# Designing a nanobody against ribosome-binding factor A

The surface this nanobody covers on bacterial ribosome-binding factor A is a patch of β-strands bordered by loops and helix. Acidic and other polar side chains lie across it, along with exposed tyrosine. Every structure and outcome described here is a computational prediction, not a measurement.

Target sequence: MPSPIRLTRINDRFQQELSMMFARSEVRDPRVAGVTVTEVSVDREFSYAEIYVSAVEGITRSDEILKGLESATPFIRKYLSDRIELRSFPRLRFHWDVTPEKADRIEQIIAAIHADDKKKK

Starting nanobody: QVQLVESGGGLVQAEGSLRLSCLVSGDVKDNAILGWYRQAPGKQREFVARINSGGTARYADSVRGRFTISKDNSKKTLYLQMGSLQPEDTAVYYCRLRSGDSYWGQGTQVTVSS

A model of the two together, with the target as the first chain:
Amino acid sequence: MPSPIRLTRINDRFQQELSMMFARSEVRDPRVAGVTVTEVSVDREFSYAEIYVSAVEGITRSDEILKGLESATPFIRKYLSDRIELRSFPRLRFHWDVTPEKADRIEQIIAAIHADDKKKK
Amino acid sequence: QVQLVESGGGLVQAEGSLRLSCLVSGDVKDNAILGWYRQAPGKQREFVARINSGGTARYADSVRGRFTISKDNSKKTLYLQMGSLQPEDTAVYYCRLRSGDSYWGQGTQVTVSS
């Protein structure tokens, strides 16, 4: 069973390698353009790596990006396994991280309502 | 089945401190991401802090430096140590667990008086 310190290093290493992979456009699927890795959480038994992502465009790109990531999962897993040495390499699961943009989306809706109200002056 | 029970909320003076607890029970995977969110009156629920399986913490800019998230795996408890509290920190604070699905506690009220 890896220690909490070892899990921290593994989570950090996954995030570093994934971030570099996307920055270098190693995944050629255009659906993943602009993706940012926001969190990685690997379980102690190395069964799964939960990878959370976002993009500047927000939730409107979530379906597109997740489908691209799911399609590219075998490539991404191979890419990581070549660079991160583990006794057993986890399966990857990708999730959209709605946390950063949730307040912004509500503010955008409110701003659209107020703009519509001003038109009715 | 996962259950989250928050405690430790209350009334506190400005510049004061408070520690929130969230007891986690049920079939919880150890790659779960635990976090705190808050909702002030008339506002949307907003992110406060989260912690991953390795113990890496992340914070909203509004609380960075004042709040500390931590967990105790042996007690299955998530904590939020809140310092330098201000009236704008007044909200219902919610514990959240992400493990594929998302689970929420019922919330605990924090009120900061001037």

Residues are numbered sequentially along each chain, without an antibody numbering scheme. In the starting model, the nanobody's CDR1 loop lies against the target's Ser41, Asp43 and Arg44, CDR2 gathers around the target's Glu39, and CDR3 reaches toward its Tyr52 and Asp97.

Each design mutates the baseline, the best nanobody so far, and is compared with it. Mutations carry forward only when a design ranks better.

## 1. Position 100

Problem: What happens with tyrosine in place of Gly100, in the nanobody's CDR3?

Solution: The design ranks worse. Glycine only grazes the target's Tyr52 and His95, and with tyrosine the nanobody cannot be placed reliably. The ring may be too large, or the loop may need glycine's flexibility.

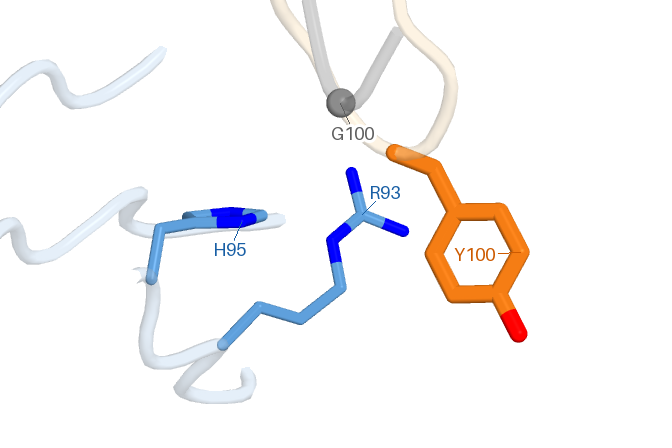
Tyrosine in place of Gly100 near Arg93 and His95, with the old side chain gray, the new one orange and target residues blue. The close-ups each come from a single predicted structure, whose polar contacts are dashed; only those that persist from model to model count as bonds in the text.

## 2. Positions 52 and 98

Problem: How does the nanobody fare with lysine in place of Asn52 in CDR2 and leucine in place of Arg98 in CDR3?

Solution: The modelled interface improves, making this the baseline. Lysine turns asparagine's hydrogen bond with the target's Glu39 into a salt bridge and keeps the bond to the target's Val40 backbone. Leucine rests against the target's Tyr52, as arginine did, but gives up the salt bridge to Asp97.

The pose also shifts. The nanobody's Tyr37 meets the target's Pro100, and its Arg45 and Arg96 pair with the target's Asp104 and Asp97, respectively. Its Ser53 loses hydrogen bonds to the target's Asn11 and Ser41. Lysine's charge plausibly suits this acidic spot, but neither mutation can be credited alone.

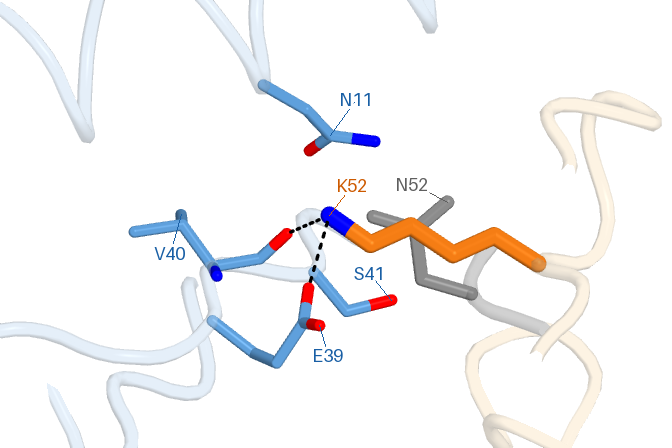
Lysine in place of Asn52, with the target's Asn11, Glu39, Val40 and Ser41.

## 3. Position 100

Problem: What does proline in place of Gly100 do to CDR3?

Solution: This design ranks worse. In the current baseline, glycine's backbone hydrogen-bonds to the target's Tyr52, whereas the proline variant has no dependable pose. Proline restricts the backbone and lacks an amide hydrogen, either of which could disturb that arrangement.

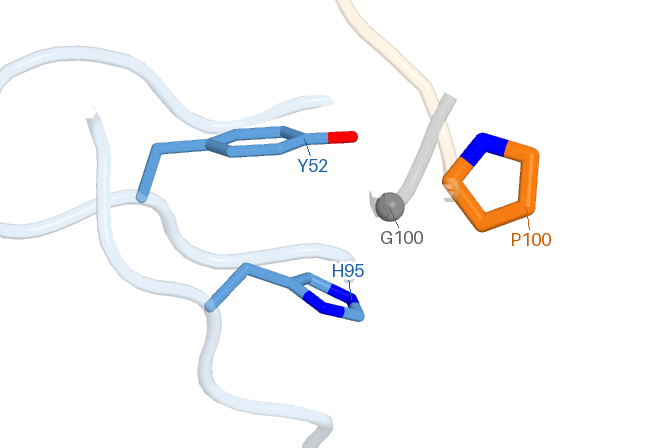
Proline in place of Gly100, laid onto the earlier design's pose, with the target's Tyr52 and His95.

## 4. Position 58

Problem: What follows from tyrosine in place of Arg58, in CDR2?

Solution: The modelled interface deteriorates. Neither side chain touches the target consistently here, so the effect may be indirect. The pose moves, and although the nanobody's Arg96 gains a hydrogen bond to the target's Thr99, its Arg45 loses the salt bridge to the target's Asp104.

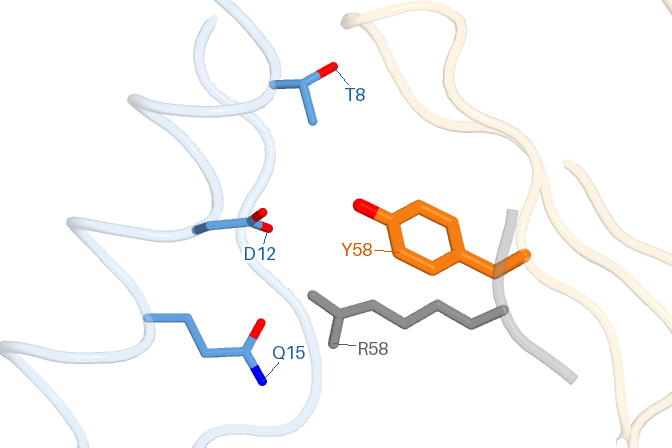
Tyrosine in place of Arg58, with the target's Thr8, Asp12 and Gln15.

## 5. Positions 98 and 99

Problem: How does CDR3 respond to asparagine in place of Leu98 together with glycine in place of Ser99?

Solution: The design ranks far worse. Leucine packed against the target's Tyr52 and serine brushed it, but now no convincing pose emerges. Lost packing and a looser loop are both possible causes, and this design cannot separate them.

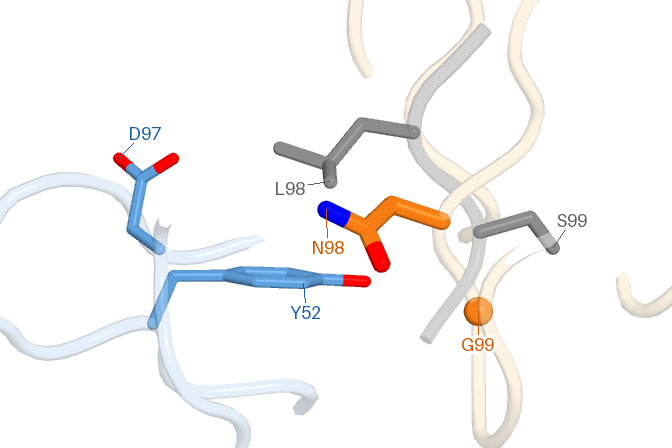
Asparagine in place of Leu98 and glycine in place of Ser99, with the target's Tyr52 and Asp97.

## 6. Position 31

Problem: What is the effect of leucine in place of Asn31, in CDR1?

Solution: It ranks worse. Asparagine nestles against the target's Ser41 and Asp43, and its backbone hydrogen-bonds to Ser41. With leucine, the binding position becomes uncertain, perhaps because a hydrophobic side chain is a poor match for these polar neighbours.

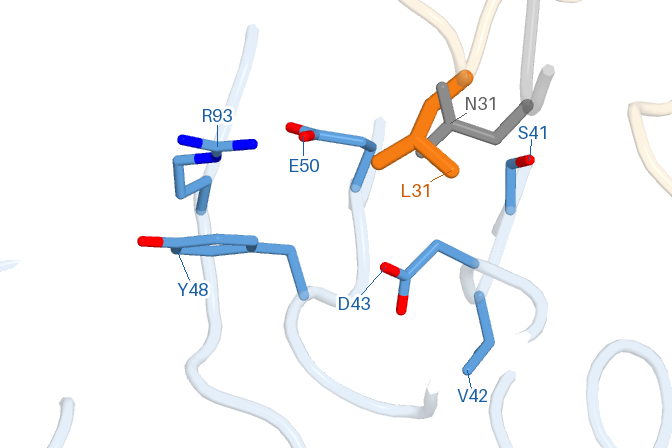
Leucine in place of Asn31, with target residues including Ser41, Asp43 and Glu50.

## 7. Position 99

Problem: How does asparagine in place of Ser99, in CDR3, compare with the baseline?

Solution: The ranking is about the same, so serine stays. Both side chains only skim the target's Tyr52, which suggests that little depends on them. Elsewhere, the nanobody's Thr56 gains packing against the target's Thr8, with no evident benefit.

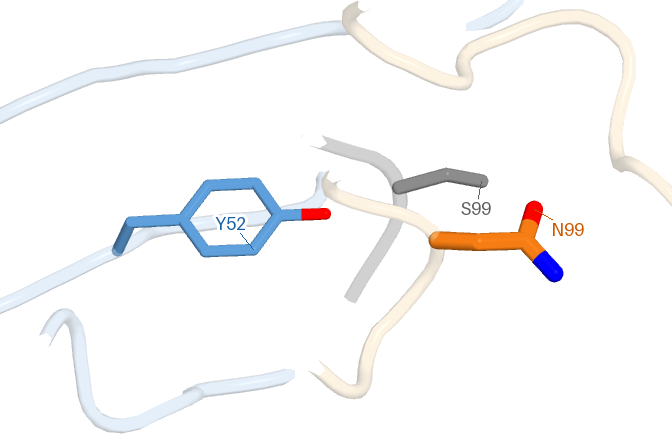
Asparagine in place of Ser99, beside the target's Tyr52.

## 8. Position 98

Problem: What comes of threonine in place of Leu98, in CDR3?

Solution: The modelled interface deteriorates. Threonine still lies against the target's Tyr52, but the salt bridges from the nanobody's Arg45 and Arg96 to the target's Asp104 and Asp97 disappear. The shorter side chain may support the surrounding interface less well.

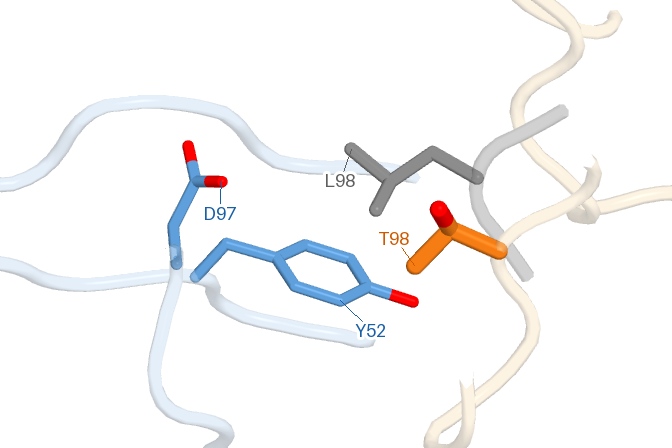
Threonine in place of Leu98, with the target's Tyr52 and Asp97.

## 9. Position 54

Problem: Where does aspartate in place of Gly54, in CDR2, leave the design?

Solution: It ranks worse than the baseline. Glycine makes glancing contact with the target's Pro4 and Thr8, and the aspartate variant finds no clear placement. A charged side chain may fit poorly against this helix, or the turn may need glycine.

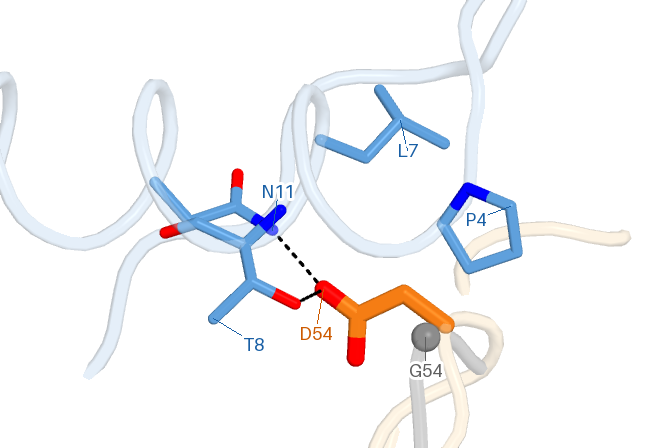
Aspartate in place of Gly54, with the target's Pro4, Leu7, Thr8 and Asn11.

## 10. Positions 30 and 52

Problem: What happens with serine in place of Asp30 in CDR1 and asparagine in place of Lys52 in CDR2?

Solution: Together they rank worse. Aspartate packed against the target's Arg44, while serine hardly reaches it or Asp43. Asparagine keeps the bond to the target's Val40 backbone, but offers Glu39 a hydrogen bond where lysine made a salt bridge.

The nanobody's Arg50 gains contacts with the target's Thr38 backbone and Asp97, while its Arg45 and Arg96 lose their salt bridges. The result fits a useful role for Lys52, though either mutation could be responsible.

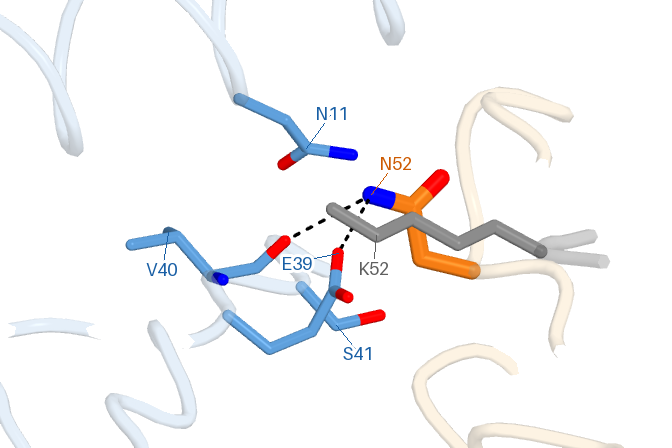
Asparagine in place of Lys52, with the target's Asn11, Glu39, Val40 and Ser41.

## 11. Positions 58 and 100

Problem: What results from threonine in place of Arg58 in CDR2 plus glutamine in place of Gly100 in CDR3?

Solution: The modelled interface deteriorates sharply, and the pose is no longer trustworthy. Arginine had no lasting target contact, while glycine's backbone bonded to the target's Tyr52. Other single mutations at each position have already ranked worse, so both may contribute.

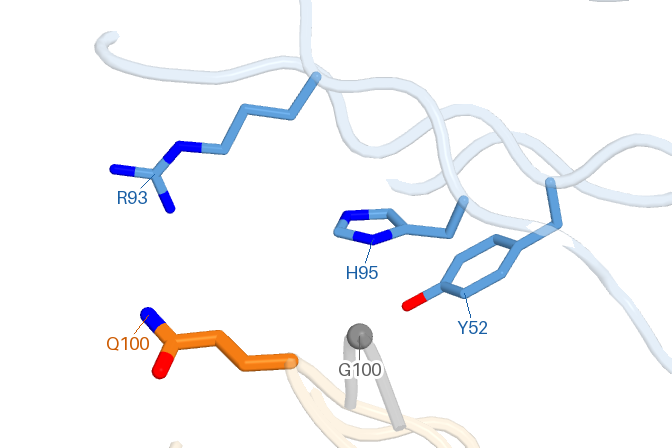
Glutamine in place of Gly100, laid onto the earlier design's pose, with the target's Tyr52, Arg93 and His95.

## 12. Positions 98 and 100

Problem: How does CDR3 fare with threonine in place of Leu98 and methionine in place of Gly100?

Solution: This pair ranks far worse. The baseline meets the target's Tyr52 through leucine's packing and glycine's backbone hydrogen bond, while the variant cannot be positioned with confidence. Threonine alone cost less and kept a pose, so methionine probably adds to the damage.

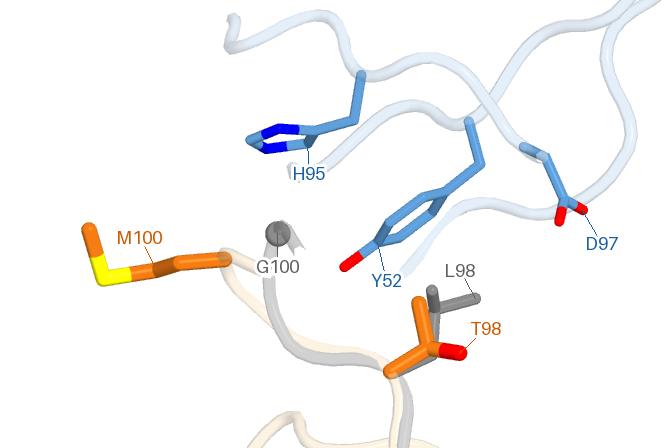
Threonine in place of Leu98 and methionine in place of Gly100, laid onto the earlier design's pose, with the target's Tyr52, His95 and Asp97.

## 13. Position 56

Problem: What is the effect of serine in place of Thr56, in CDR2?

Solution: The design ranks better and becomes the baseline. Threonine hydrogen-bonded to the target's Thr8, whereas serine packs against it, and the nanobody's Arg45 loses its salt bridge to the target's Asp104. These contacts do not explain the gain, although dropping a methyl group might ease the fit against the helix.

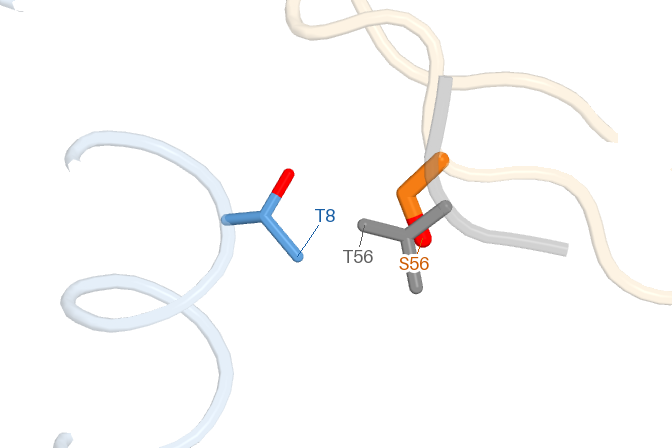
Serine in place of Thr56, beside the target's Thr8.

## 14. Position 99

Problem: What does methionine in place of Ser99 do in CDR3?

Solution: The ranking is essentially unchanged, and serine is kept. Methionine, like serine, makes only marginal contact with the target's Tyr52. Together with the asparagine result, this suggests a tolerant position at the edge of the interface.

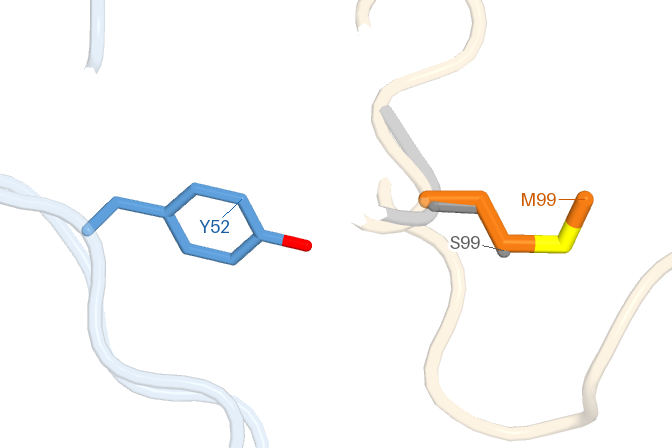
Methionine in place of Ser99, with the old binder laid onto the new pose, beside the target's Tyr52.

## 15. Position 98

Problem: What follows from glycine in place of Leu98, in CDR3?

Solution: The modelled interface deteriorates greatly. The side chain that leaned on the target's Tyr52 is gone, and no reliable pose remains. Glycine alone costs more than threonine did, suggesting that this position needs enough side chain to cover the ring.

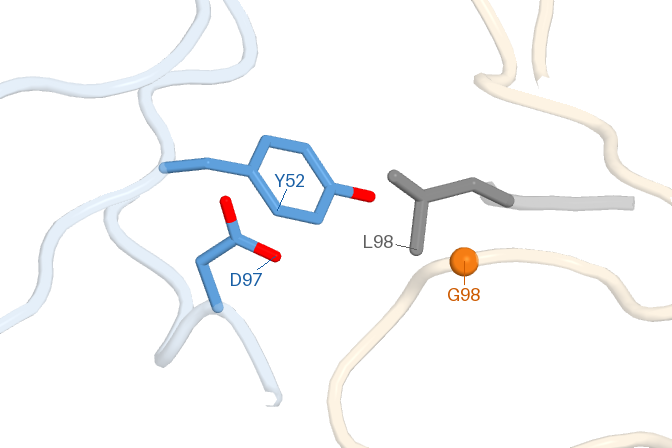
Glycine in place of Leu98, with the target's Tyr52 and Asp97.

## 16. Position 50

Problem: How does histidine in place of Arg50, in CDR2, compare?

Solution: It ranks worse. Both residues press against the target's Glu39, but only arginine forms a salt bridge with it. Histidine is shorter and mostly uncharged at neutral pH, so the lost charge pairing is the likely cause.

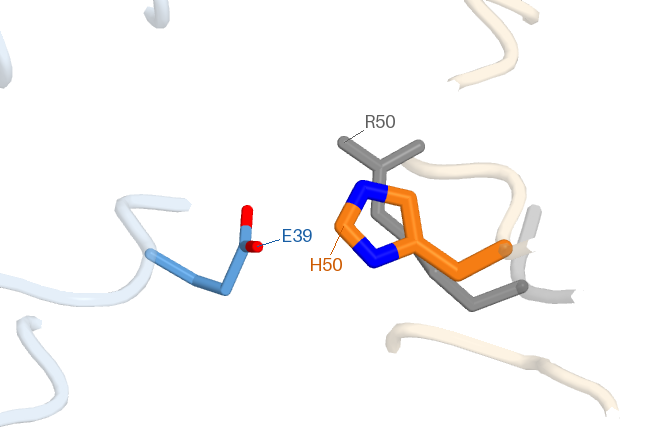
Histidine in place of Arg50, beside the target's Glu39.

## 17. Position 98

Problem: What happens with arginine in place of Leu98, restoring the starting residue in CDR3?

Solution: The design ranks far better and is the new baseline. Arginine retains the packing against the target's Tyr52 and adds a salt bridge to its Asp97. In the nanobody's framework, Gln44 and Trp104 also settle against the target's Glu101 and Ala103, respectively.

Arginine seems to serve both needs here, with a long stem for the ring and a charged tip for the carboxylate. In hindsight, design 2 probably improved because of Lys52 and in spite of Leu98.

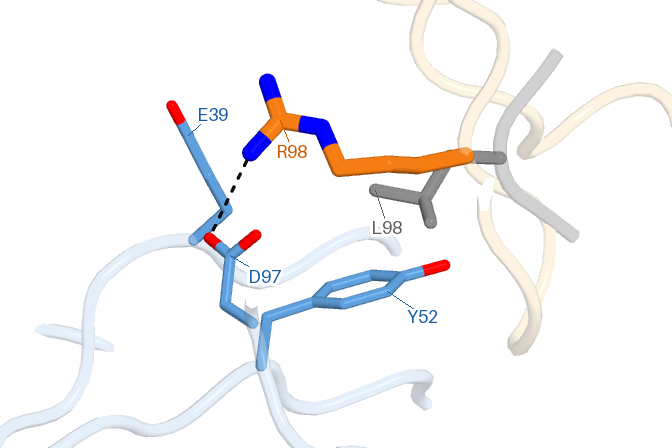
Arginine in place of Leu98, with the target's Glu39, Tyr52 and Asp97.

## 18. Position 100

Problem: What comes of lysine in place of Gly100, in CDR3?

Solution: This design ranks far worse. Glycine's backbone hydrogen bond to the target's Tyr52 is lost, and lysine merely brushes the target's Glu50, Arg93 and His95. The backbone of the nanobody's Ser99 takes over the bond to Tyr52, and its Lys29 moves away from the like-charged target Arg93.

However, the nanobody's Ser56 leaves the target's Thr8, and its Arg96 loses the salt bridge to Asp97. Since chemically varied replacements all fare badly, glycine's small size or backbone freedom probably matters.

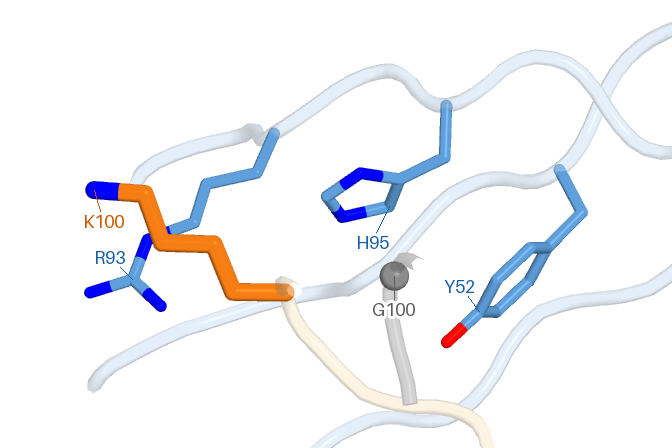
Lysine in place of Gly100, with the target's Tyr52, Arg93 and His95.

## What this target wants from a binder

Design 17 is the best overall. It ranks far better than the start and has a confidently predicted interface, yet differs only by lysine in place of Asn52 and serine in place of Thr56.

Final nanobody: QVQLVESGGGLVQAEGSLRLSCLVSGDVKDNAILGWYRQAPGKQREFVARIKSGGSARYADSVRGRFTISKDNSKKTLYLQMGSLQPEDTAVYYCRLRSGDSYWGQGTQVTVSS

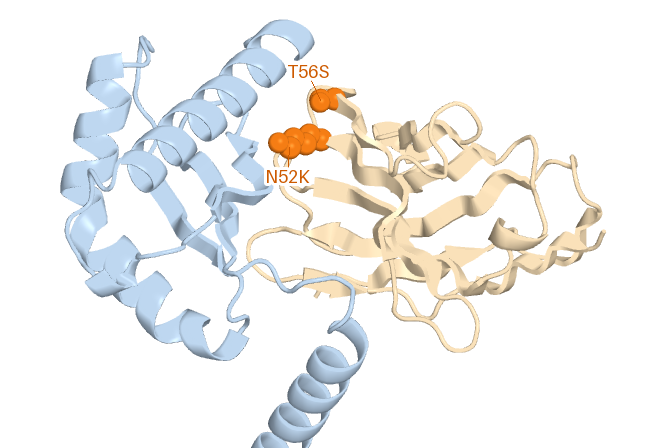
The whole final complex, with the target pale blue, the binder pale orange and the side chains that differ from the start as orange spheres.

The predictions favor positive side chains facing the target's acidic residues. In the final model, the nanobody's Arg50, Lys52 and Arg58 pair with the target's Glu39, its Arg96 and Arg98 with Asp97, and its Arg45 with Asp104 and Glu107. The positions at 45 and 96 were never mutated, so their importance is inferred from contacts alone.

Around the target's Tyr52, the predictions favor a long side chain at nanobody position 98, preferably arginine, and glycine at 100. Position 99 accepts serine, asparagine or methionine. Against the target's helix at Thr8, small residues are preferred: Gly54 and Ser56. In CDR1, the models support keeping polar Asn31 by the target's Ser41 and, less certainly, Asp30 by its Arg44.

The predictions argue against replacing the nanobody's Gly100, shortening the side chain at 98, or giving up the arginines at 50 and 58. They also disfavor a hydrophobic leucine at 31 and an acidic aspartate at 54.